Mutations in a minibinder against a Burkholderiales DNA ligase

The starting design is a helical minibinder of 79 residues that rests its second and third helices against a non-homologous end-joining DNA ligase from Burkholderiales. All structures and binding effects described here are computed, and experiments would be needed to confirm them.

Target sequence: MALPGVAAELPPSLKPQLASLVDGVPRHGEDWLYEVKFDGYRMLARVEGSRVQMFTRNGHDWSSKVPHLVTSIQQLNIPSAWIDGEIVVLADNGVPSFQALQNAFDGKRTSNIIFYAFDLPFVAGRDIRGEPLHLRRELLSQLLATRQDDHIRFSEAFCAAPSDLIASACRMGLEGIMAKRQSARYVSSRTDDWVKIKCAQRQEFVIVGYTAPKGGARWLWRAIAGRT

Starting binder sequence: SKKEEIKRMLEKIIEEGSPSLAVFLKMFLEPGMYLLRRAKSEEKERRIKKGMIENLRAFEPKNEKDRKLVEEFIRILES

Predicted starting complex, target first:
């Protein structure tokens, strides 16, 4: 059996792949997998033996701010890797809360921060960015399954995007959904292979009269919510 | 135990529910299970269970089997 990817030294830095914003679910839905769009901070873990570093999207080393995540990743005993994910704080209903994450950093009380991992560009001395996303995710899932940990979680996905499931996520208060092409390579840029679909929050405005522009700007405000 | 009853209900949904319900469970209810494992008081447990119930009600079942499974899970969480 051939090993995935190509032999490579673990680079000292890695720019993350970025998603494009789109208005709706991509065509050819079987080509895509779907994940929760986490409302938090992008975080890239560099693992080289017992040395674990946590980098922001812009390459700033935040390891000292999240020491429990460093410890948890060390305990996975990965010889080398770059792991791509998002850090979040969960509200009591299990939904990521960006405000709670900000409060955790502001108060320097970060032990409840969870790392949701969703990609694996490098592993065990190999560059696997050229492998399809579904293979990189399978390897990541296997890596994370070697040890149960409360702070390091795999971002679960589904391969069909029924509109009802997305609507349910939006009713729960999630920010949105990520769609990722299952065959995509990992590229350190913004691509159309990863897209974000934000939840559209329909609110009835107090003002309904915006369809009557001849009468002025106040045509919507009767019987509509406080947004104008 | 209650945790064992919840665990059995999760397994039942994975086996008997639609793919949509199974994915909903894995993506949206498993964080609630994580929070329950870490809860240190009855008050915290009650808040987390309330959140899980609200999430279950956000799921729109498309068939009678899924609707019954969701209702059964809600009853377990409320008991």
């Amino acid at each position: 059996m051939a090993l995935p990817g190509v032999a490579a030294e673990l680079p000292p830095s890695l720019k993350p792949q970025l998603a494009s914003l789109v208005d709706g679910v991509p065509r050819h839905g079987e080509d895509w997998l779907y994940e929760v769009k986490f409302d938090g901070y992008r975080m890239l873990a560099r693992v080289e033996g017992s040395r674990v570093q946590m980098f922001t999207r812009n390459g700033h080393d935040w390891s000292s701010k999240v020491p429990h995540l460093v410890t948890s990743i060390q305990q996975l005993n990965i010889p080398s890797a770059w792991i791509d994910g998002e850090i979040v704080v969960l509200a009591d209903n299990g939904v990521p809360s960006f405000q709670a994450l900000q409060n955790a950093f502001d108060g320097k009380r970060t032990s409840n921060i969870i790392f949701y991992a969703f990609d694996l560009p490098f592993v065990a001395g190999r560059d696997i960015r050229g492998e399809p996303l579904h293979l990189r995710r399978e390897l990541l899932s296997q890596l994370l399954a070697t040890r149960q940990d409360d702070h390091i979680r795999f971002s679960e996905a589904f391969c069909a995007a029924p509109s009802d499931l997305i609507a349910s996520a939006c009713r729960m208060g999630l920010e949105g959904i990520m769609a990722k092409r299952q065959s995509a390579r990992y590229v350190s840029s913004r691509t159309d292979d990863w897209v974000k679909i934000k939840c559209a929050q329909r609110q009835e405005f107090v003002i309904v009269g915006y369809t009557a522009p001849k009468g002025g700007a106040r045509w919507l405000w009767r019987a509509i919510a406080g947004r104008t | 135990s209650k945790k064992e009853e919840i665990k059995r209900m999760l397994e039942k949904i994975i086996e008997e529910g639609s793919p949509s319900l199974a994915v909903f469970l894995k993506m949206f209810l498993e964080p609630g299970m994580y929070l329950l494992r870490r809860a240190k008081s009855e008050e915290k447990e009650r808040r987390i269970k309330k959140g899980m119930i609200e999430n279950l009600r956000a799921f729109e079942p498309k068939n009678e089997k899924d609707r019954k499974l969701v209702e059964e899970f809600i009853r377990i969480l409320e008991s």

On binder helix 2, V23, F24, M27 and F28 cover a largely hydrophobic target patch that includes V36, F158, L165, M172 and L174, while binder Y34 and L35 meet target L90. Salt bridges flank these contacts, joining binder R37 to target D150, K44 and R47 to D92, E60 to R171, and K62 to D164. Mutations are always in the binder, and residues numbered above 79 always belong to the target. The parent is the best design at each stage.

Design 1 changes Y to R at position 34 and K to Y at position 62. Y34 touches target L90, I114 and D150 and hydrogen-bonds to the D150 backbone, while K62 pairs with D164. For this variant, predicted binding strength shrinks sharply. No reliable pose emerges, so losing the ring, the salt bridge or both could be responsible.

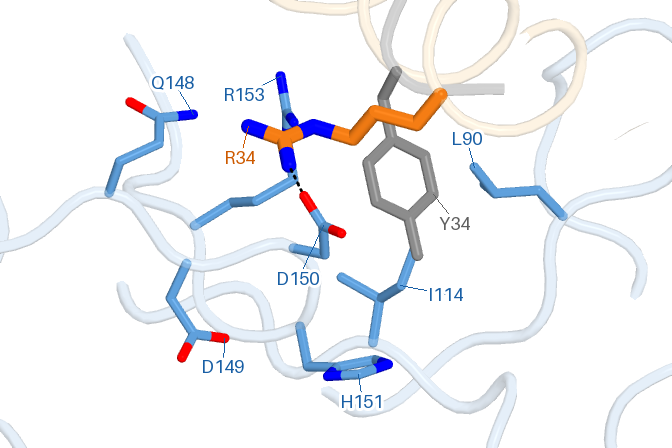
Y to R at position 34 near target L90, I114 and D150, with the old side chain gray, the new one orange and target residues blue. Each close-up shows one of several predicted models, with close polar atoms joined by dashes; the description keeps to bonds found in a majority of the models.

Design 2 changes R to N at position 37 and K to Y at position 44, where the old residues pair with target D150 and D92, respectively. Modeled binding under these mutations is severely impaired. The binder cannot be placed with confidence, plausibly because two charges that complement target aspartates disappear together.

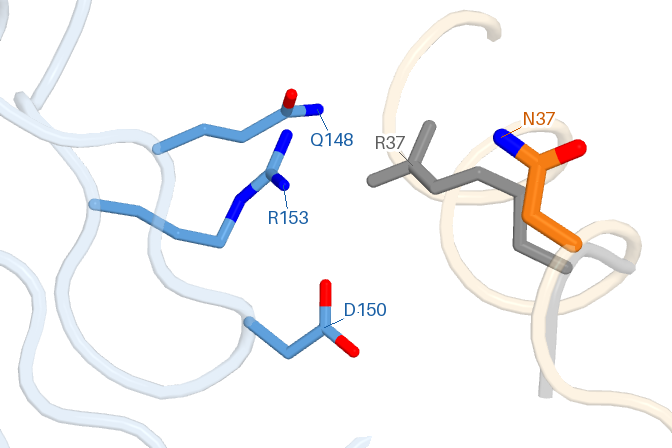
R to N at position 37, laid onto the parent's pose, with target Q148, D150 and R153.

Design 3 changes R to H at position 47 and F to H at position 59. R47 forms a salt bridge with target D92, and the loop residue F59 grazes S168. Following these mutations, the target is expected to be bound less well than by the parent. H47 touches D92 without a salt bridge, and H59 has no stable contact. A mostly neutral histidine probably suits the aspartate less well, although either mutation could contribute.

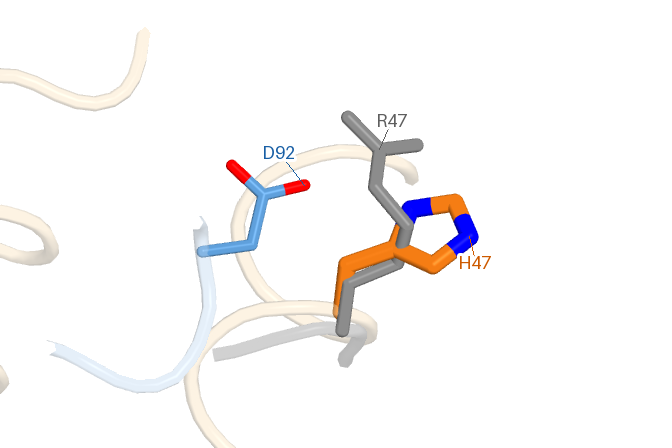
R to H at position 47, with target D92.

Design 4 changes Y to R at position 34, removing the ring that meets target L90, I114 and D150, and V to I at position 70, off the interface in helix 4. Modeling suggests that the pair greatly loosens binding. There is no dependable pose to inspect, but the arginine shared with design 1 is the likelier cause.

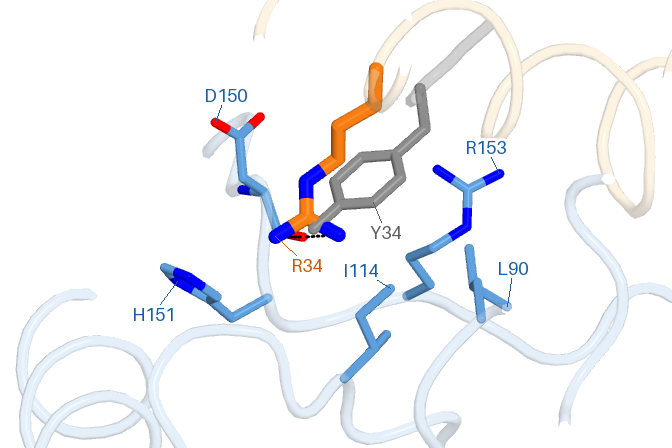
Y to R at position 34, with target L90, I114, D150 and R153.

Design 5 changes L to M at position 25 and G to T at position 32, two helix 2 sites without stable target contacts. The prediction is a probable improvement, and this design becomes the parent. T32 reaches target N93, while M25 stays off the interface. Binder P31 loses its packing against G94, and Y34 gives up L90 and its hydrogen bond to D150. Replacing a flexible glycine may steady the helix, but neither mutation is tested alone.

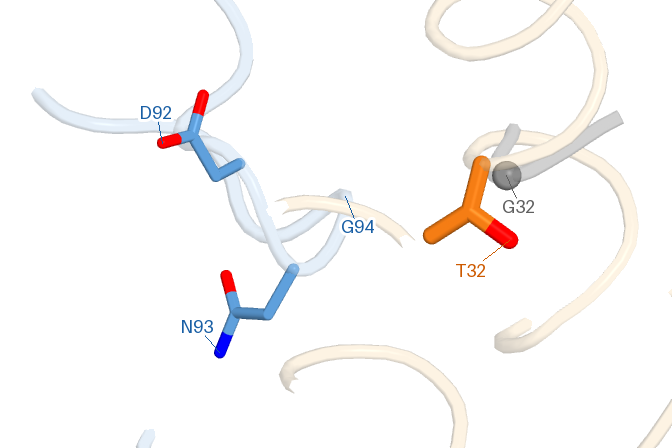
G to T at position 32, with target D92, N93 and G94.

Design 6 changes S to D at position 20 and L to H at position 35. S20 brushes target L165, and L35 rests against L90 and D92. Computed binding deteriorates versus the parent. D20 hydrogen-bonds to the backbone of C159 and A160, but H35 makes only glancing contacts, and binder F24 and M27 lose some packing. The new polar bonds apparently do not repay the lost hydrophobic contact.

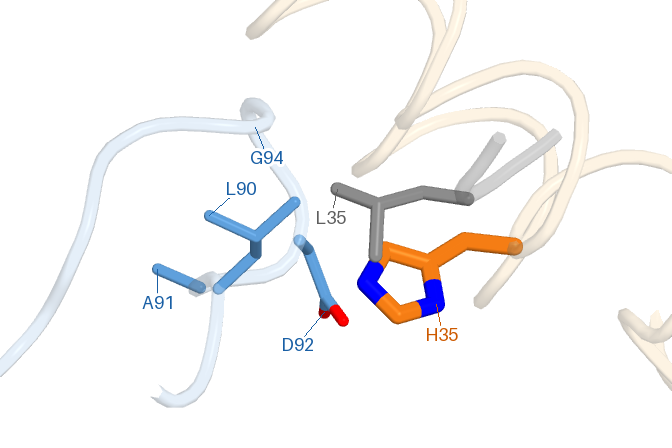
L to H at position 35, with target L90, A91 and D92.

Design 7 changes I to Y at position 48 and F to Y at position 59. I48 lightly touches target D92, and F59 skims L165, S168 and R171. For this variant, predicted binding strength falls. Y48 lies against D92, binder K44 loses its salt bridge there, and Y59 holds no lasting contact. The larger ring at position 48 may crowd out the charge pair.

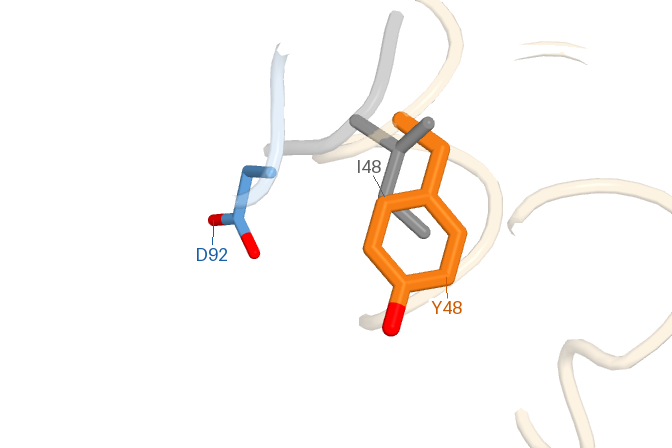
I to Y at position 48, with target D92.

Design 8 changes Y to H at position 34 and N to L at position 55. Y34 contacts target I114 and D150, while N55 touches M172 and hydrogen-bonds to the N93 backbone. Binding under these mutations is predicted to be impaired. H34 hydrogen-bonds to D150 but leaves I114, and L55 keeps only M172. The smaller ring and leucine's lack of a polar group are both plausible causes.

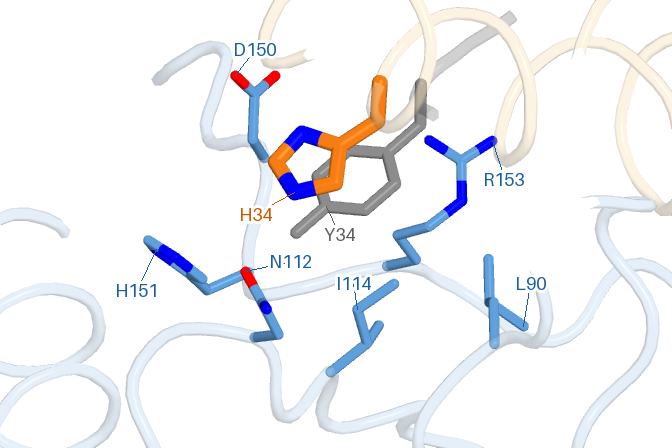
Y to H at position 34, with target I114, D150 and H151.

Design 9 changes M to E at position 9, off the interface in helix 1, and T to A at position 32, where threonine touches target N93. Following these mutations, the target is expected to be bound about as well as by the parent, which is retained. E9 makes no stable contact, and A32 only grazes N93 and G94. The threonine's packing therefore seems dispensable.

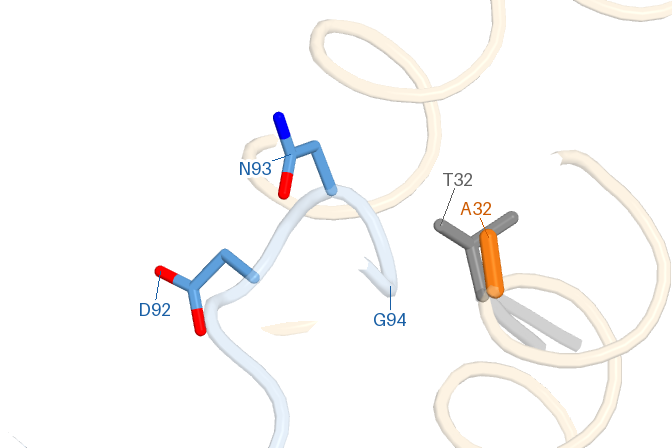
T to A at position 32, with target N93 and G94.

Design 10 changes P to Y at position 31 and R to G at position 37. P31 sits loosely by target L90, G94, Y116 and R153, and R37 pairs with D150 near the like-charged R153. The modeled complex suggests looser binding than the parent's. Y31 contacts target V36, F38, G94 and Y116, but the salt bridge is gone, the binder shifts, and its F28 leaves A169 and M172. The added bulk may lever helix 2 out of place.

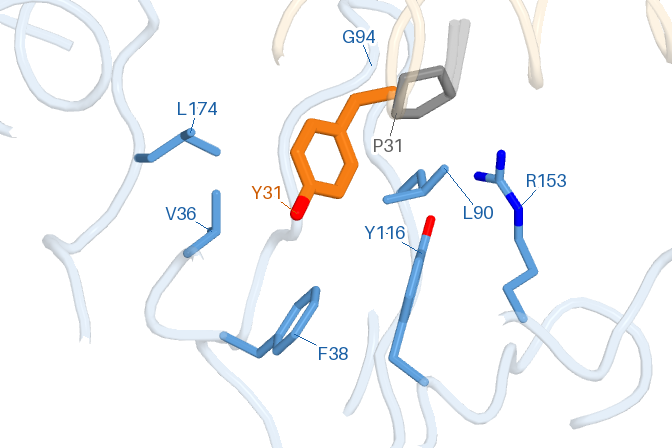
P to Y at position 31, with target V36, F38, G94 and Y116.

Design 11 changes M to F at position 27 and F to M at position 59. M27 lies against target E35, V36 and F158, and F59 skims L165, S168 and R171. The computed effect is a probable impairment. F27 contacts target V36, E156, F158 and L165, while binder F24 loses L165 and M59 has no stable contact. A rigid ring may fit this site less well than flexible methionine.

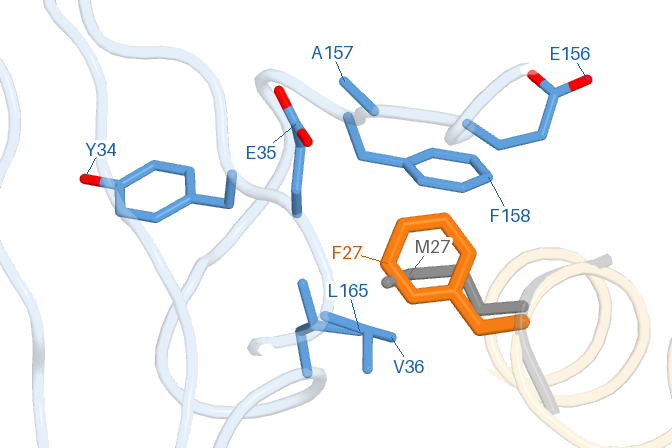
M to F at position 27, with target V36, E156, F158 and L165.

Design 12 changes M to F at position 27 and N to I at position 55. M27 touches target E35, V36 and F158, and N55 meets M172 and bonds to the N93 backbone. Predicted binding deteriorates versus the parent. F27 keeps methionine's partners and adds E156 and L165, while I55 touches N93 and M172 without the hydrogen bond. That loss, shared with design 8, may matter, although the phenylalanine also remains suspect.

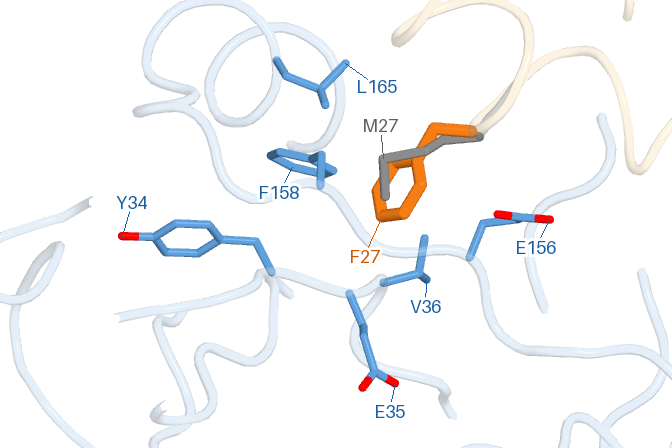
M to F at position 27, with target E35, V36, F158 and L165.

Design 13 changes S to L at position 20, where serine brushes target L165, and S to T at position 41, in a loop off the interface. For this variant, predicted binding strength grows, and both mutations are carried forward. L20 settles against L165, while T41 makes no stable contact. Binder K26 also reaches E156, and Y34 hydrogen-bonds to H151. Leucine plausibly extends the hydrophobic face of helix 2, though its effect is not isolated.

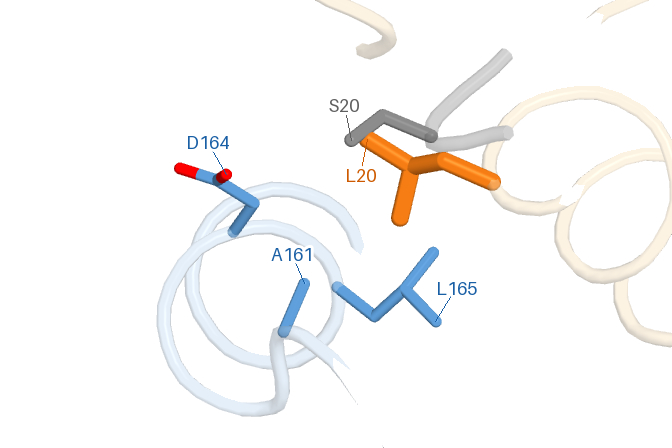
S to L at position 20, with target A161, D164 and L165.

Design 14 changes Y to R at position 34 and E to N at position 54. Y34 contacts target I114 and D150 and bonds to H151, whereas E54 has no steady partner. Modeled binding under these mutations is impaired. R34 forms a salt bridge and a backbone hydrogen bond with D150 but leaves I114 and H151, and binder L35 loses L90. Lost packing and repulsion from nearby R153 probably outweigh the new charge pair.

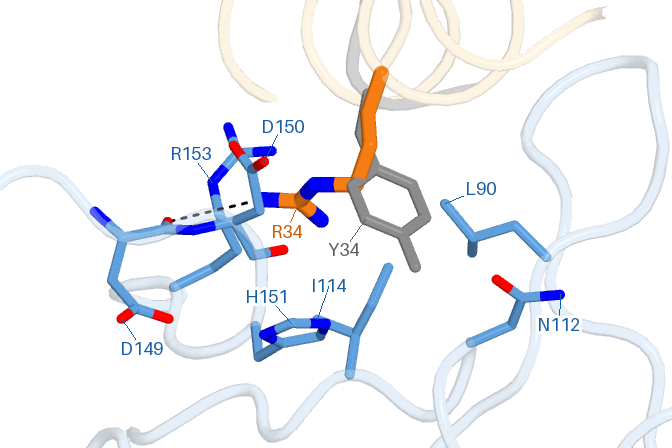
Y to R at position 34, with target I114, D150, H151 and R153.

Design 15 changes Y to R at position 34, again replacing the ring against target I114, D150 and H151, and K to R at position 49, off the interface. Following these mutations, the target is expected to be bound less well than by the parent. R34 touches I114 and bonds to the D150 backbone but loses H151, and R49 makes no stable contact. Arginine seems a poor substitute for the ring even when it reaches I114.

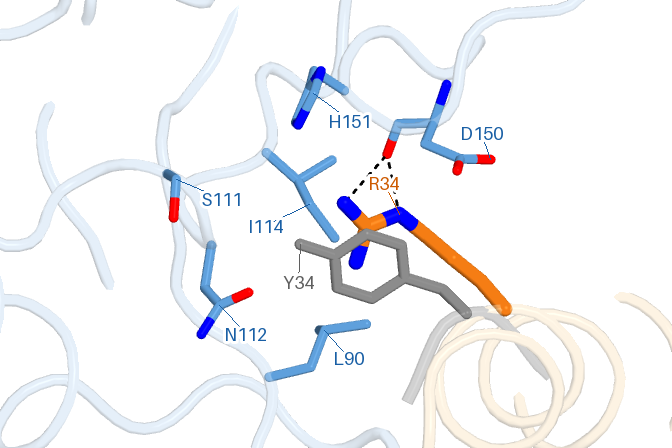
Y to R at position 34, with target I114, D150 and H151.

Design 16 changes L to N at position 20 and I to R at position 48, where the old residues rest against target L165 and D92, respectively. The modeled complex suggests essentially unchanged binding, and the parent is retained. N20 hydrogen-bonds to the backbone of C159 and A160, and R48 forms a salt bridge with D92. These polar gains may offset the lost packing against L165.

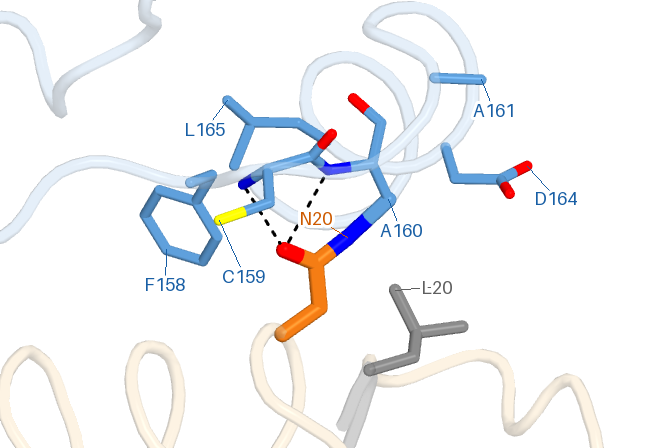
L to N at position 20, with target C159, A160 and L165.

Design 17 changes L to F at position 10, off the interface in helix 1, and F to M at position 24, where the ring touches target L165, S168 and M172. The prediction is a large improvement, and both mutations are kept. M24 lies against S168, A169 and M172. Binder P19 and L20 gain P162, and L20 also reaches D164, while K26 and M27 leave E156. Methionine may let helix 2 seat more closely, but F10, which makes no stable target contact, could contribute through the binder's fold.

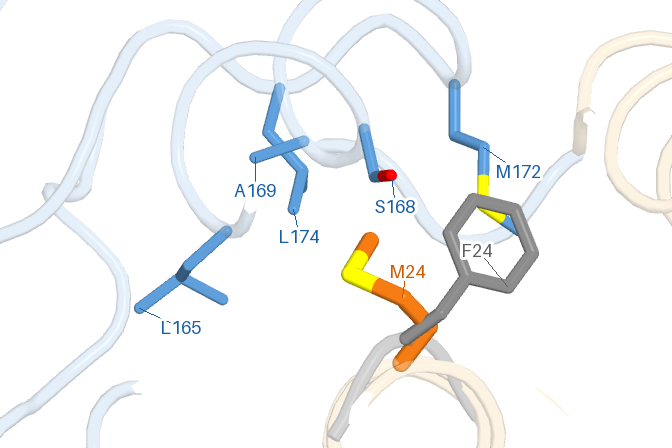
F to M at position 24, with the old binder laid onto the new pose beside target L165, S168, A169 and M172.

Design 17 is the best overall and is predicted to bind far better than the starting design. It carries M25 and T32 from design 5, L20 and T41 from design 13, and its own F10 and M24.

Final binder sequence: SKKEEIKRMFEKIIEEGSPLLAVMMKMFLEPTMYLLRRAKTEEKERRIKKGMIENLRAFEPKNEKDRKLVEEFIRILES

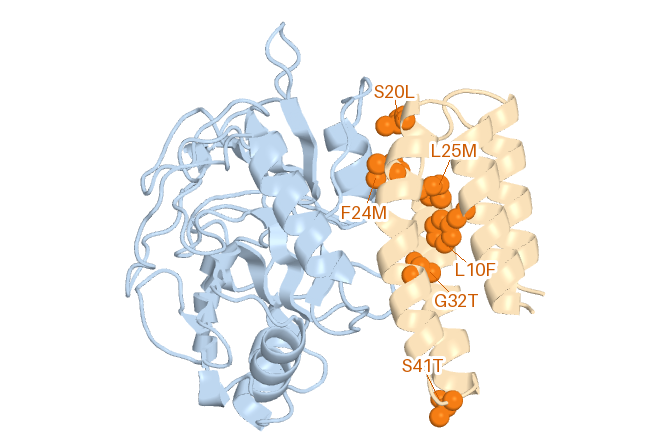
The final complex, with the target pale blue, the binder pale orange and side chains that differ from the start as orange spheres.

The predictions favor a hydrophobic face on binder helix 2, where fit seems to matter more than bulk. In the confidently modeled final interface, binder P19, L20 and V23 meet target P162, M24 and F28 cover M172, and M27 lies against target V36, F158 and I177. Further along, the favored residues are tyrosine at position 34, packing against L90 and I114 and bonding to the D150 backbone, and leucine at position 35 beside L90.

Around this face, the predictions favor complementary polar groups: positive residues at positions 37 and 38 for target D150, at 44 and 47 for D92 and at 62 for D164, glutamate at 60 for R171, and asparagine at 55 for the N93 backbone. They disfavor arginine or histidine at 34, aromatic rings at 27 or 31, aliphatic residues at 55, removal of the charges facing the aspartates, and replacement of binder F59, which ends up against M172. Because the mutations come in pairs, these preferences are inferences, with the firmest support for keeping tyrosine at position 34.